User: Ribose-5-phosphate isomerase A from Ligilactobacillus saerimneri offers a binder an exposed strand edge, hydrophobic patches and several acidic side chains. How does a 94-residue minibinder cover the greasy parts while giving the polar groups partners?

Target: MLTIAELALTKISPQTTISLGGGSNVYKLTQVLKQHPELKLTLVSPSEYTRIACQELGLAVRPLNATDHVAIAFDGCGAVDQSLNALKSNGGIHTDEKIYAQAADQYILLATPEKVALTLPNTVQLCLEVIPAGVPQLLDRCQQLRLRAVLRRDEVVATFARTPRGNSLVDVYTADWQVIDTINMQLVSFNGVISSSYFKDVVTTVITLDQDGNAVEITKEA

Starting binder: SPLDNLRVRSGDGGTEYDKPLFFANVSALPPSDDDDDDDDDLDDDEKFLRSLSTSALSHRAAKLKRVVYEHPEEATEAQREAFRKAIRILMIRQ

Predicted complex (target, then binder):
């Protein structure tokens, strides 16, 4: 019986570059990788939290370089659907996560079963990274489209959340995501929007658990 | 059908599943998670840090990082441990 992290380990070839995103399952993977220094992996991450957390564990993890060839990027998600499309909304670094995913031969999501569904649940929002000057007009656009949009706040400092680039985050909610492709296209085409947290056609594999708690992998047939 | 385009495989090299398990709507089920098995073993510092919002925890971690990385000779072991716990929780919450 393999755990999610143990199955993820089986996908890794020695002396390759691996990207580590975030979430509890990626954290468990870092614990497993620490036990396998013989693999001589190069580790990269889009997440400052992940890079620092791994450094504190004694794993060297750095940002992606322009010349890196990434064999696999592992990440968590808020939800993933039957077409292997995902929402990754809460961390606010989906732009960086997409950069690392597109650099990788495979993008593997490590997801507990409640994240895996037939359709993306309306409990997970679509998050947009937006240049601050574009926020007011984007909010008006969302209202015209009958979407609820919320400019994300910093809960400690009396201001709004900022990405590492200094941009804003707008969280978009609706009754259901049945037409998410259309919604996403309309929003990401708006001037000032850098990216969304909707990962369409980039996920190659989902590792989750079956009803007995055994790790399984879900892929698309070629 | 989108289901015909997916393949599900057991991680132990066992049987390929006849039908996809992930297409059951389980959104109402509690997480089958591994974060509650050890709650009774958490120390009070870990419990406190886990009670903070992500924003509050991030601000606290940033303060600890300054001490631990920029003033390592002044950092206490308690501060180093609090920093490690905070950054681990932040990574997990992503």
């Amino acid at each position: 019986m393999l755990t999610i992290a143990e199955l993820a380990l089986t996908k890794i070839s020695p002396q390759t570059t691996i990207s580590l995103g975030g979430g509890s399952n990626v954290y468990k993977l870092t614990q497993v990788l620490k036990q396998h220094p013989e693999l001589k992996l190069t580790l990269v991450s889009p997440s400052e939290y992940t890079r620092i957390a791994c450094q504190e564990l004694g794993l060297a993890v750095r940002p992606l370089n322009a010349t890196d060839h990434v064999a696999i990027a592992f990440d968590g998600c808020g939800a993933v659907d039957q077409s292997l499309n995902a929402l990754k909304s809460n961390g606010g670094i989906h732009t960086d996560e997409k950069i690392y995913a597109q650099a990788a031969d495979q993008y593997i999501l490590l997801a507990t079963p409640e994240k895996v569904a037939l359709t993306l649940p309306n409990t997970v929002q679509l998050c947009l990274e937006v240049i601050p000057a574009g926020v007011p007009q984007l909010l008006d656009r969302c209202q015209q489209l009958r979407l609820r949009a919320v400019l994300r706040r910093d809960e400690v400092v009396a201001t709004f959340a900022r990405t590492p680039r200094g941009n804003s985050l707008v969280d978009v909610y609706t009754a259901d995501w049945q037409v998410i492709d259309t919604i996403n296209m309309q929003l990401v085409s708006f001037n000032g929007v850098i990216s969304s947290s909707y990962f369409k056609d980039v996920v190659t594999t989902v590792i989750t658990l079956d009803q007995d708690g055994n790790a399984v992998e879900i892929t698309k047939e070629a | 059908s989108p289901l015909d385009n997916l393949r599900v495989r057991s991680g132990d090299g066992g049987t390929e599943y006849d039908k996809p398990l992930f297409f059951a709507n389980v959104s109402a089920l509690p997480p089958s998670d591994d974060d509650d098995d050890d709650d009774d073993d958490l120390d009070d510092d870990e419990k406190f840090l886990r009670s903070l919002s992500t924003s509050a925890l991030s601000h606290r971690a940033a303060k600890l990082k300054r001490v631990v990385y920029e003033h390592p000779e002044e950092a206490t072991e308690a501060q180093r441990e609090a920093f490690r716990k905070a950054i681990r929780i932040l990574m997990i919450r992503q």

Model: The binder's first strand and flanking residues pair with the target's backbone between Ala215 and Glu221, with helix 1 packed alongside. Helix 3 meets the target's Glu48, Glu56, Asp154 and Glu155, while helix 4 covers its Tyr27, Tyr49 and Ile52. All structures and outcomes here are computed, and none is confirmed by experiment.

User: Take that binder as the incumbent. L3S, G11V and I92N: good idea or bad idea for predicted binding?

Model: Bad idea; predicted binding drops. Ser3 grazes target Gln82, as leucine does. Val11 exchanges a backbone hydrogen bond with target Ala215 for packing on target Leu2 and Leu7. Asn92 keeps isoleucine's contacts with target Ser24 and Tyr27, though a polar amide may suit that aromatic ring less well. No single mutation can be blamed.

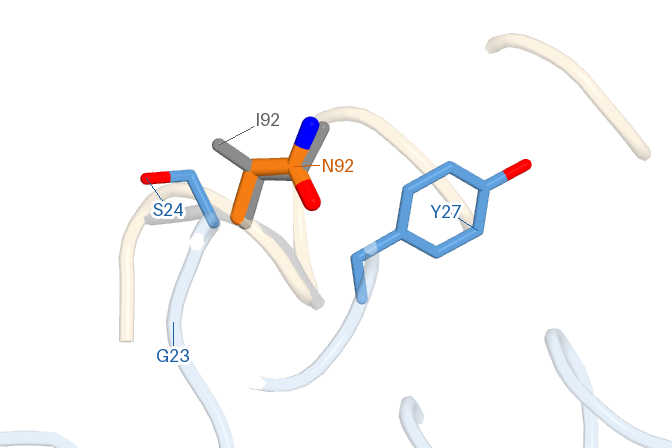
I92N beside target Gly23, Ser24 and Tyr27, with the old side chain gray, the new one orange and target residues blue. Dashes in these pictures mark polar contacts in a single prediction; some don't hold up in repeat predictions, and the text doesn't count them.

User: Is the G11W mutant expected to hold onto the target as well as before?

Model: Yes, about as well in the prediction. Trp11 reaches target Leu2 and Leu7, but the bond to target Ala215 goes, as does binder Tyr17's hydrogen bond to target Asp210. Added packing may simply offset those losses. The incumbent stays.

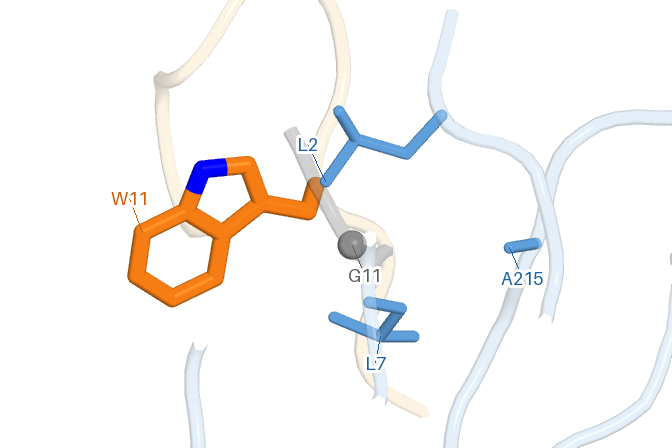
G11W with target Leu2, Leu7 and Ala215.

User: Is modelled binding preserved, improved or reduced following L6I, F22L and F23Y?

Model: Preserved in the model, so none is adopted. Ile6 keeps target Leu84 and Lys220 but loses Gln82 and Ile218. Leu22 leaves target Gln82 and Val116 for Asp210, retaining Ile218, while Tyr23 adds target Val116 and Ala117. Gains and losses may cancel.

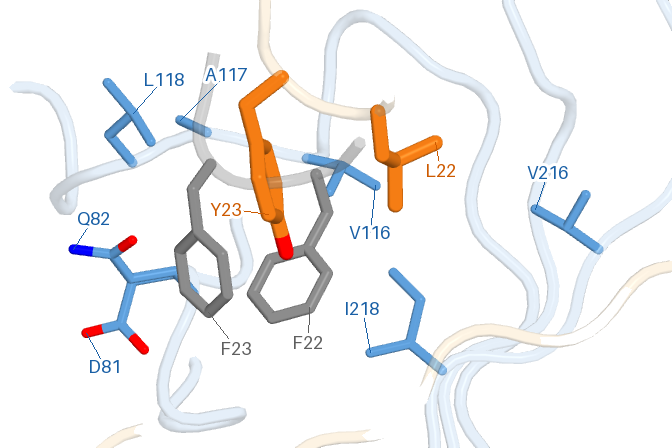
F22L and F23Y near target Gln82, Val116, Leu118 and Ile218, with the old binder laid onto the new pose.

User: Rate L3Y, F83Y and Q94K as a modification.

Model: Very harmful to predicted binding. The mutant cannot be placed reliably, so its contacts are unknown. In the incumbent, Leu3 grazes target Gln82, Phe83 rests on target Ile52 and Glu56, and Gln94 hydrogen bonds to target Ser47 and Thr50. Lysine cannot accept hydrogen bonds as glutamine's amide can, which is one possible cause.

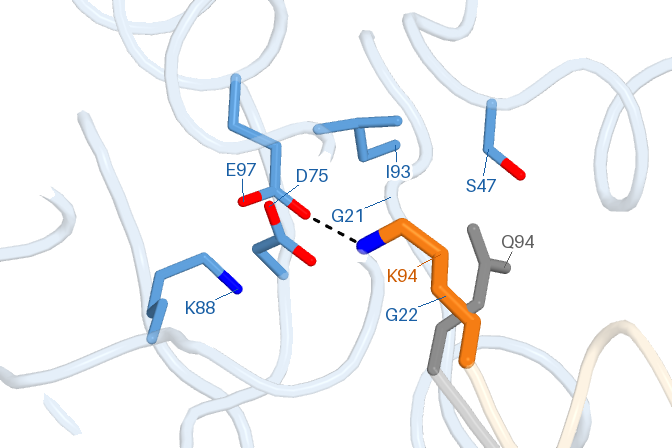
Q94K with target Gly22, Ser47, Asp75 and Lys88.

User: R7S, A56M and M91Y: good idea or bad?

Model: Bad; computed affinity falls. Ser7 loses the backbone bond to target Thr219, while Met56 settles against target Val156. Tyr91 retains methionine's contacts, including target Val26, Tyr27, Thr50 and Ala53, and adds Gly22 and a hydrogen bond to Thr30. However, the binder shifts, and its Leu6 leaves target Ile218. Weaker strand pairing or the bulkier ring could be responsible.

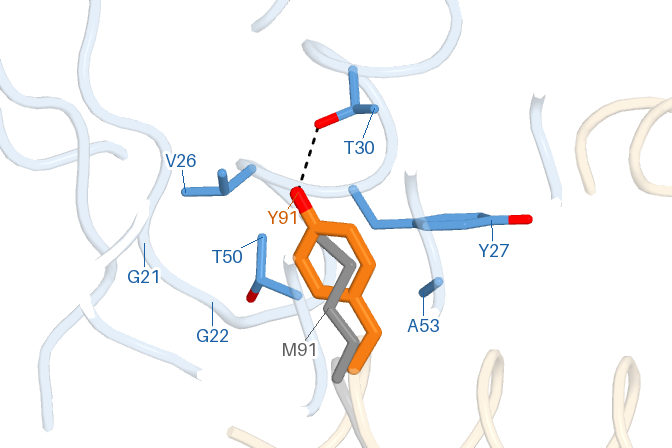
M91Y among target Val26, Tyr27, Thr30, Thr50 and Ala53.

User: Does L90F still hold on as well in the model?

Model: No, it is predicted to hold far less well. Both side chains lie against target Tyr49. Elsewhere, binder Phe23 loses target Leu118 and binder Phe83 loses target Glu56, although binder Lys19 gains salt bridges to target Asp210 and Asp212. Perhaps the larger ring disturbs how helix 4 sits, but the contacts do not explain so large a drop.

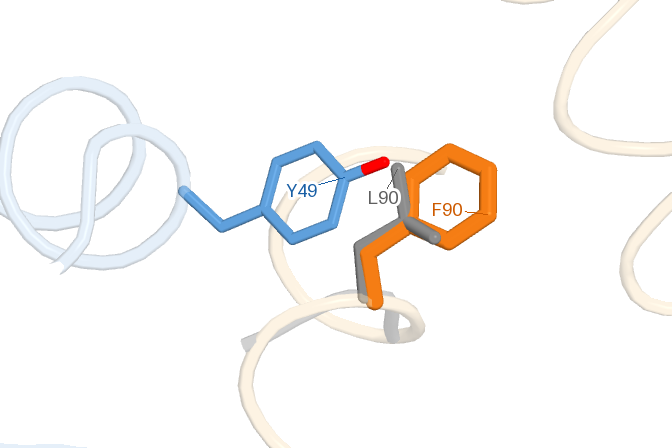
L90F beside target Tyr49.

User: Following S32E, is predicted binding preserved, improved or reduced?

Model: Predicted binding is preserved, and the incumbent stays. Binder Ser32 only brushes target Thr112 and Glu114. Glutamate reaches the threonine but brings its negative charge near Glu114, so repulsion may cancel the added packing.

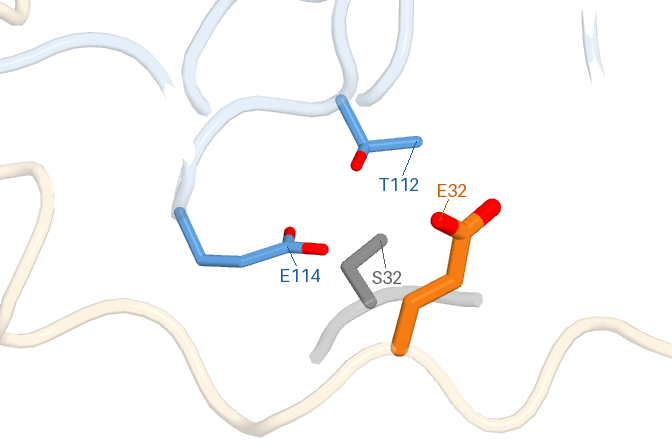
S32E with target Thr112 and Glu114.

User: How would you rate R9K, S55H and K65R?

Model: Harmful, by the prediction. Lys9 keeps the backbone bond to target Glu217. Arg65 keeps the salt bridge to target Glu48 but leaves Ile52. His55 gains target Val156 but loses serine's hydrogen bond to Asp154. Binder Ser58, His59 and Gln94 also lose hydrogen bonds, to target Tyr49, Asp154 and Thr50 respectively, suggesting that this polar network accommodates larger groups poorly.

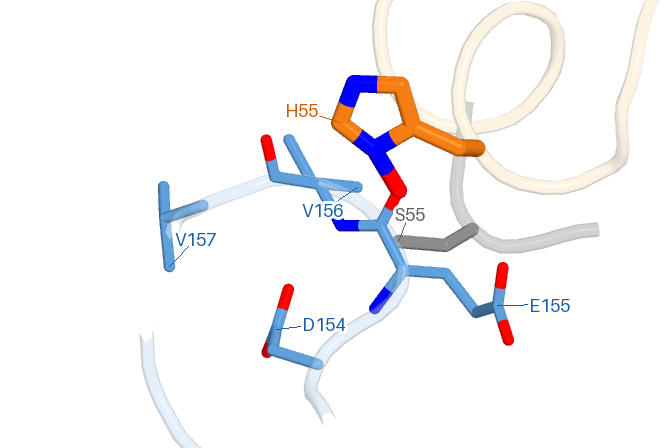
S55H against target Asp154, Glu155, Val156 and Val157.

User: Is S10K a good idea or a bad one?

Model: Neither, really. Modelled binding holds steady, and serine stays. Both residues skim target Ala215 and Val216. Lysine also approaches target Asp210 but forms no salt bridge, which may be why its charge adds nothing evident.

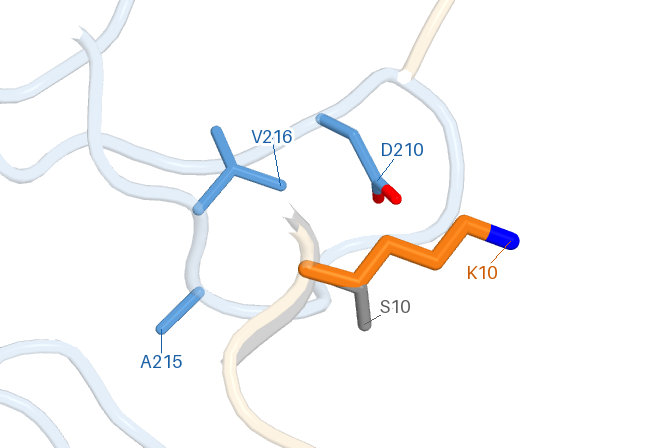
S10K near target Asp210, Ala215 and Val216.

User: With D4Y, N5Y and K65H, is the expected hold as good as before?

Model: No, it is expected to be weaker. Tyr4 gains packing and a hydrogen bond at target Gln82, but Tyr5 lies on target Glu221 without asparagine's backbone bond. His65 loses the salt bridge to target Glu48 and scarcely reaches Ile52. Shorter and mostly uncharged, histidine is plausibly a poor substitute for lysine, though its effect is not isolated.

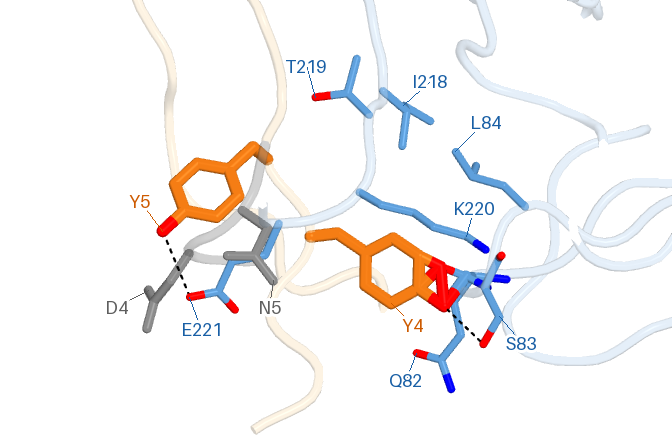
N5Y and D4Y near target Gln82, Lys220 and Glu221, with the old binder laid onto the new pose.

User: Do G11F, A56D and Y69I preserve, improve or reduce computed binding?

Model: Computed binding is preserved, leaving the incumbent in place. Phe11 covers target Leu2 and Leu7 while keeping the Ala215 backbone bond. Asp56 has no stable partner, and Ile69 gives up tyrosine's hydrogen bond to target Glu56. Binder Ser55 and Ser58 lose hydrogen bonds too, possibly offsetting the new packing.

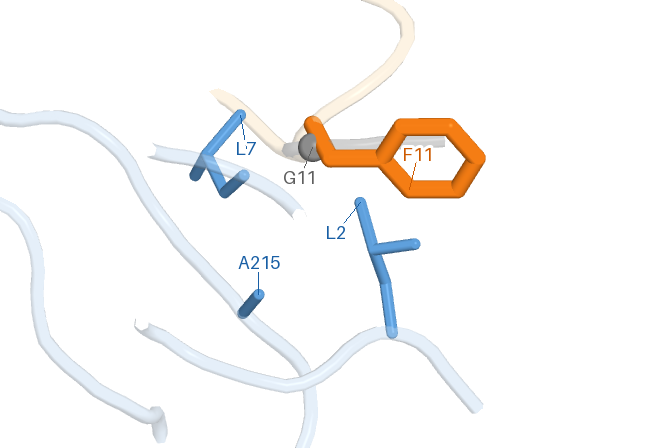
G11F with target Leu2, Leu7 and Ala215.

User: Rate F23Y on its own.

Model: Beneficial, the prediction says, and this mutant becomes the incumbent. Tyr23 keeps phenylalanine's contacts with target Gln82 and Leu118 and adds Val116 and Ala117, while binder Leu29 gains target Pro113. No hydrogen bond appears for the hydroxyl, so broader coverage of this loop is the likelier explanation. L6I and F22L may mask that benefit in the earlier combination.

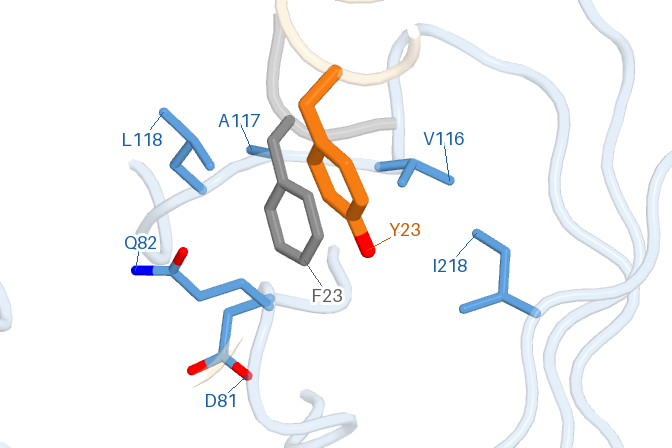
F23Y against target Gln82, Val116, Ala117 and Leu118.

User: Adding L3W, D4Y and R7N to the new incumbent: good idea or bad?

Model: Bad idea; predicted affinity declines. Trp3 moves from target Leu118 to Val116, and Tyr4 finds no lasting contact. Asn7 keeps the backbone bond to target Thr219 but loses arginine's packing on Glu221. Binder Pro2 and Phe22 also leave target Gln82 and Ile218 respectively, so the mutations may unsettle packing around the strand.

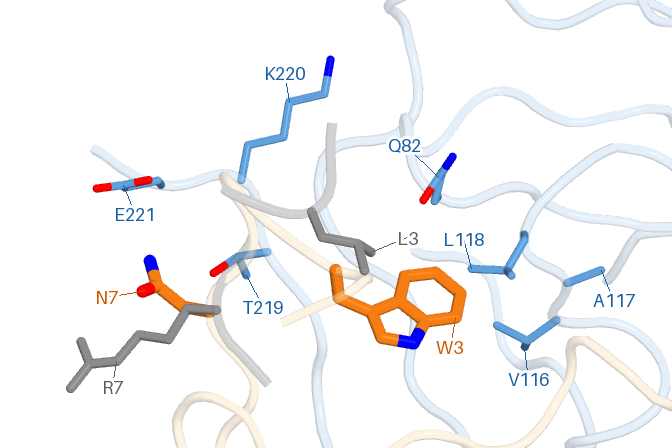
R7N and L3W with target Val116, Leu118, Thr219 and Glu221.

User: Is a mutant with S10M, V26K and I87V predicted to hold on as well as the incumbent?

Model: No, its modelled hold is weaker. Met10 gains target Asn214, but Lys26 loses valine's contact with target Pro113. Val87 still meets target Tyr49, Ile52 and Ala53, with a smaller side chain. Reduced hydrophobic coverage at binder position 26 or 87 could account for the decline.

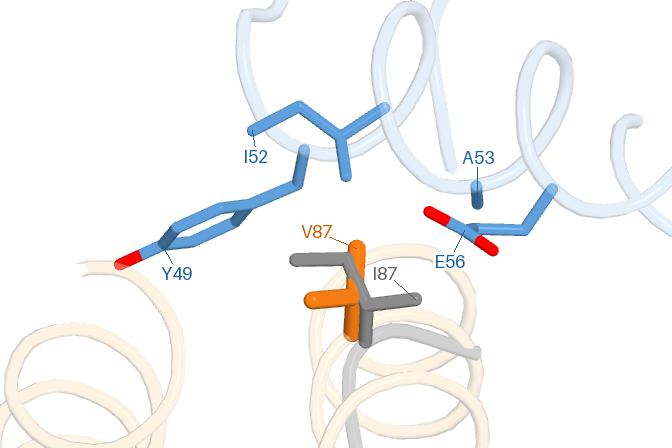
I87V among target Tyr49, Ile52, Ala53 and Glu56.

User: Is expected binding preserved, improved or reduced following N25L, D37V and E73D?

Model: Improved in the prediction, so all three are carried forward. Leu25 stays against target Gln211 without asparagine's hydrogen bond. Binder positions 37 and 73 have no persistent target contact before or after. Binder Val26 gains target Asp210 and binder Ser32 gains target Thr112, while binder Met91 loses target Tyr49. The helix 1 region may sit better, but the contacts give no clear cause.

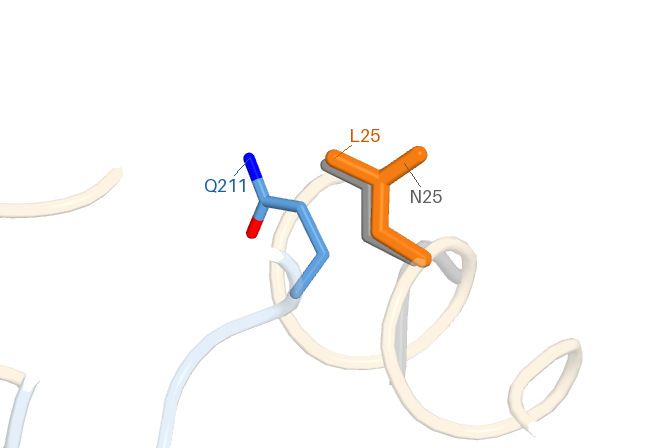
N25L beside target Gln211.

User: Which design is best overall?

Model: The one carrying F23Y, N25L, D37V and E73D. It is predicted to bind better than the start, with a confidently modelled interface.

Final binder: SPLDNLRVRSGDGGTEYDKPLFYALVSALPPSDDDDVDDDDLDDDEKFLRSLSTSALSHRAAKLKRVVYEHPDEATEAQREAFRKAIRILMIRQ

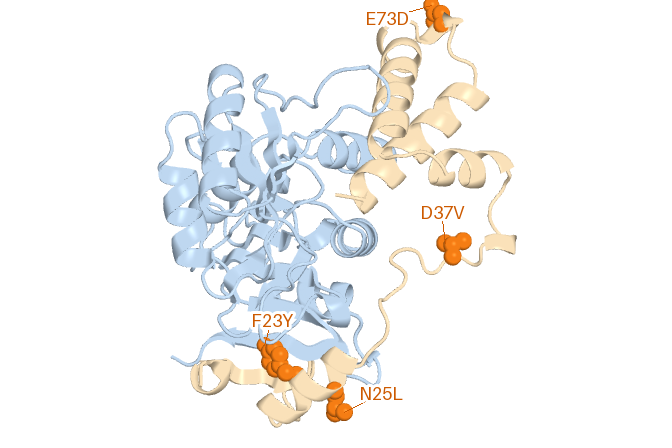
The whole final complex, with the target pale blue, the binder pale orange and side chains that differ from the start as orange spheres.

User: What does this target want from a binder?

Model: The predictions favor intact backbone pairing through binder positions 5, 7, 9 and 11, with hydrophobic Leu6, Val8 and Phe22 around target Ile218. Tyrosine at binder position 23, spanning target Val116 to Leu118, is the only gain traced to a single mutation. Leu25, Val37 and Asp73 in the binder are supported only as a group.

On helix 3, the favored designs keep hydrogen bonding Ser55 and His59 at target Asp154, and positively charged Lys65 at target Glu48. On helix 4, they keep nonaromatic, hydrophobic Ile87, Leu90, Met91 and Ile92, followed by Gln94's amide at target Ser47 and Thr50. Most of these preferences are inferred from combined mutations.

The predictions argue most clearly against phenylalanine at binder position 90. They show no net reward for large rings at position 11 or for the charges tried at 10 and 32, and they discourage adding contacts at the expense of existing hydrogen bonds and packing.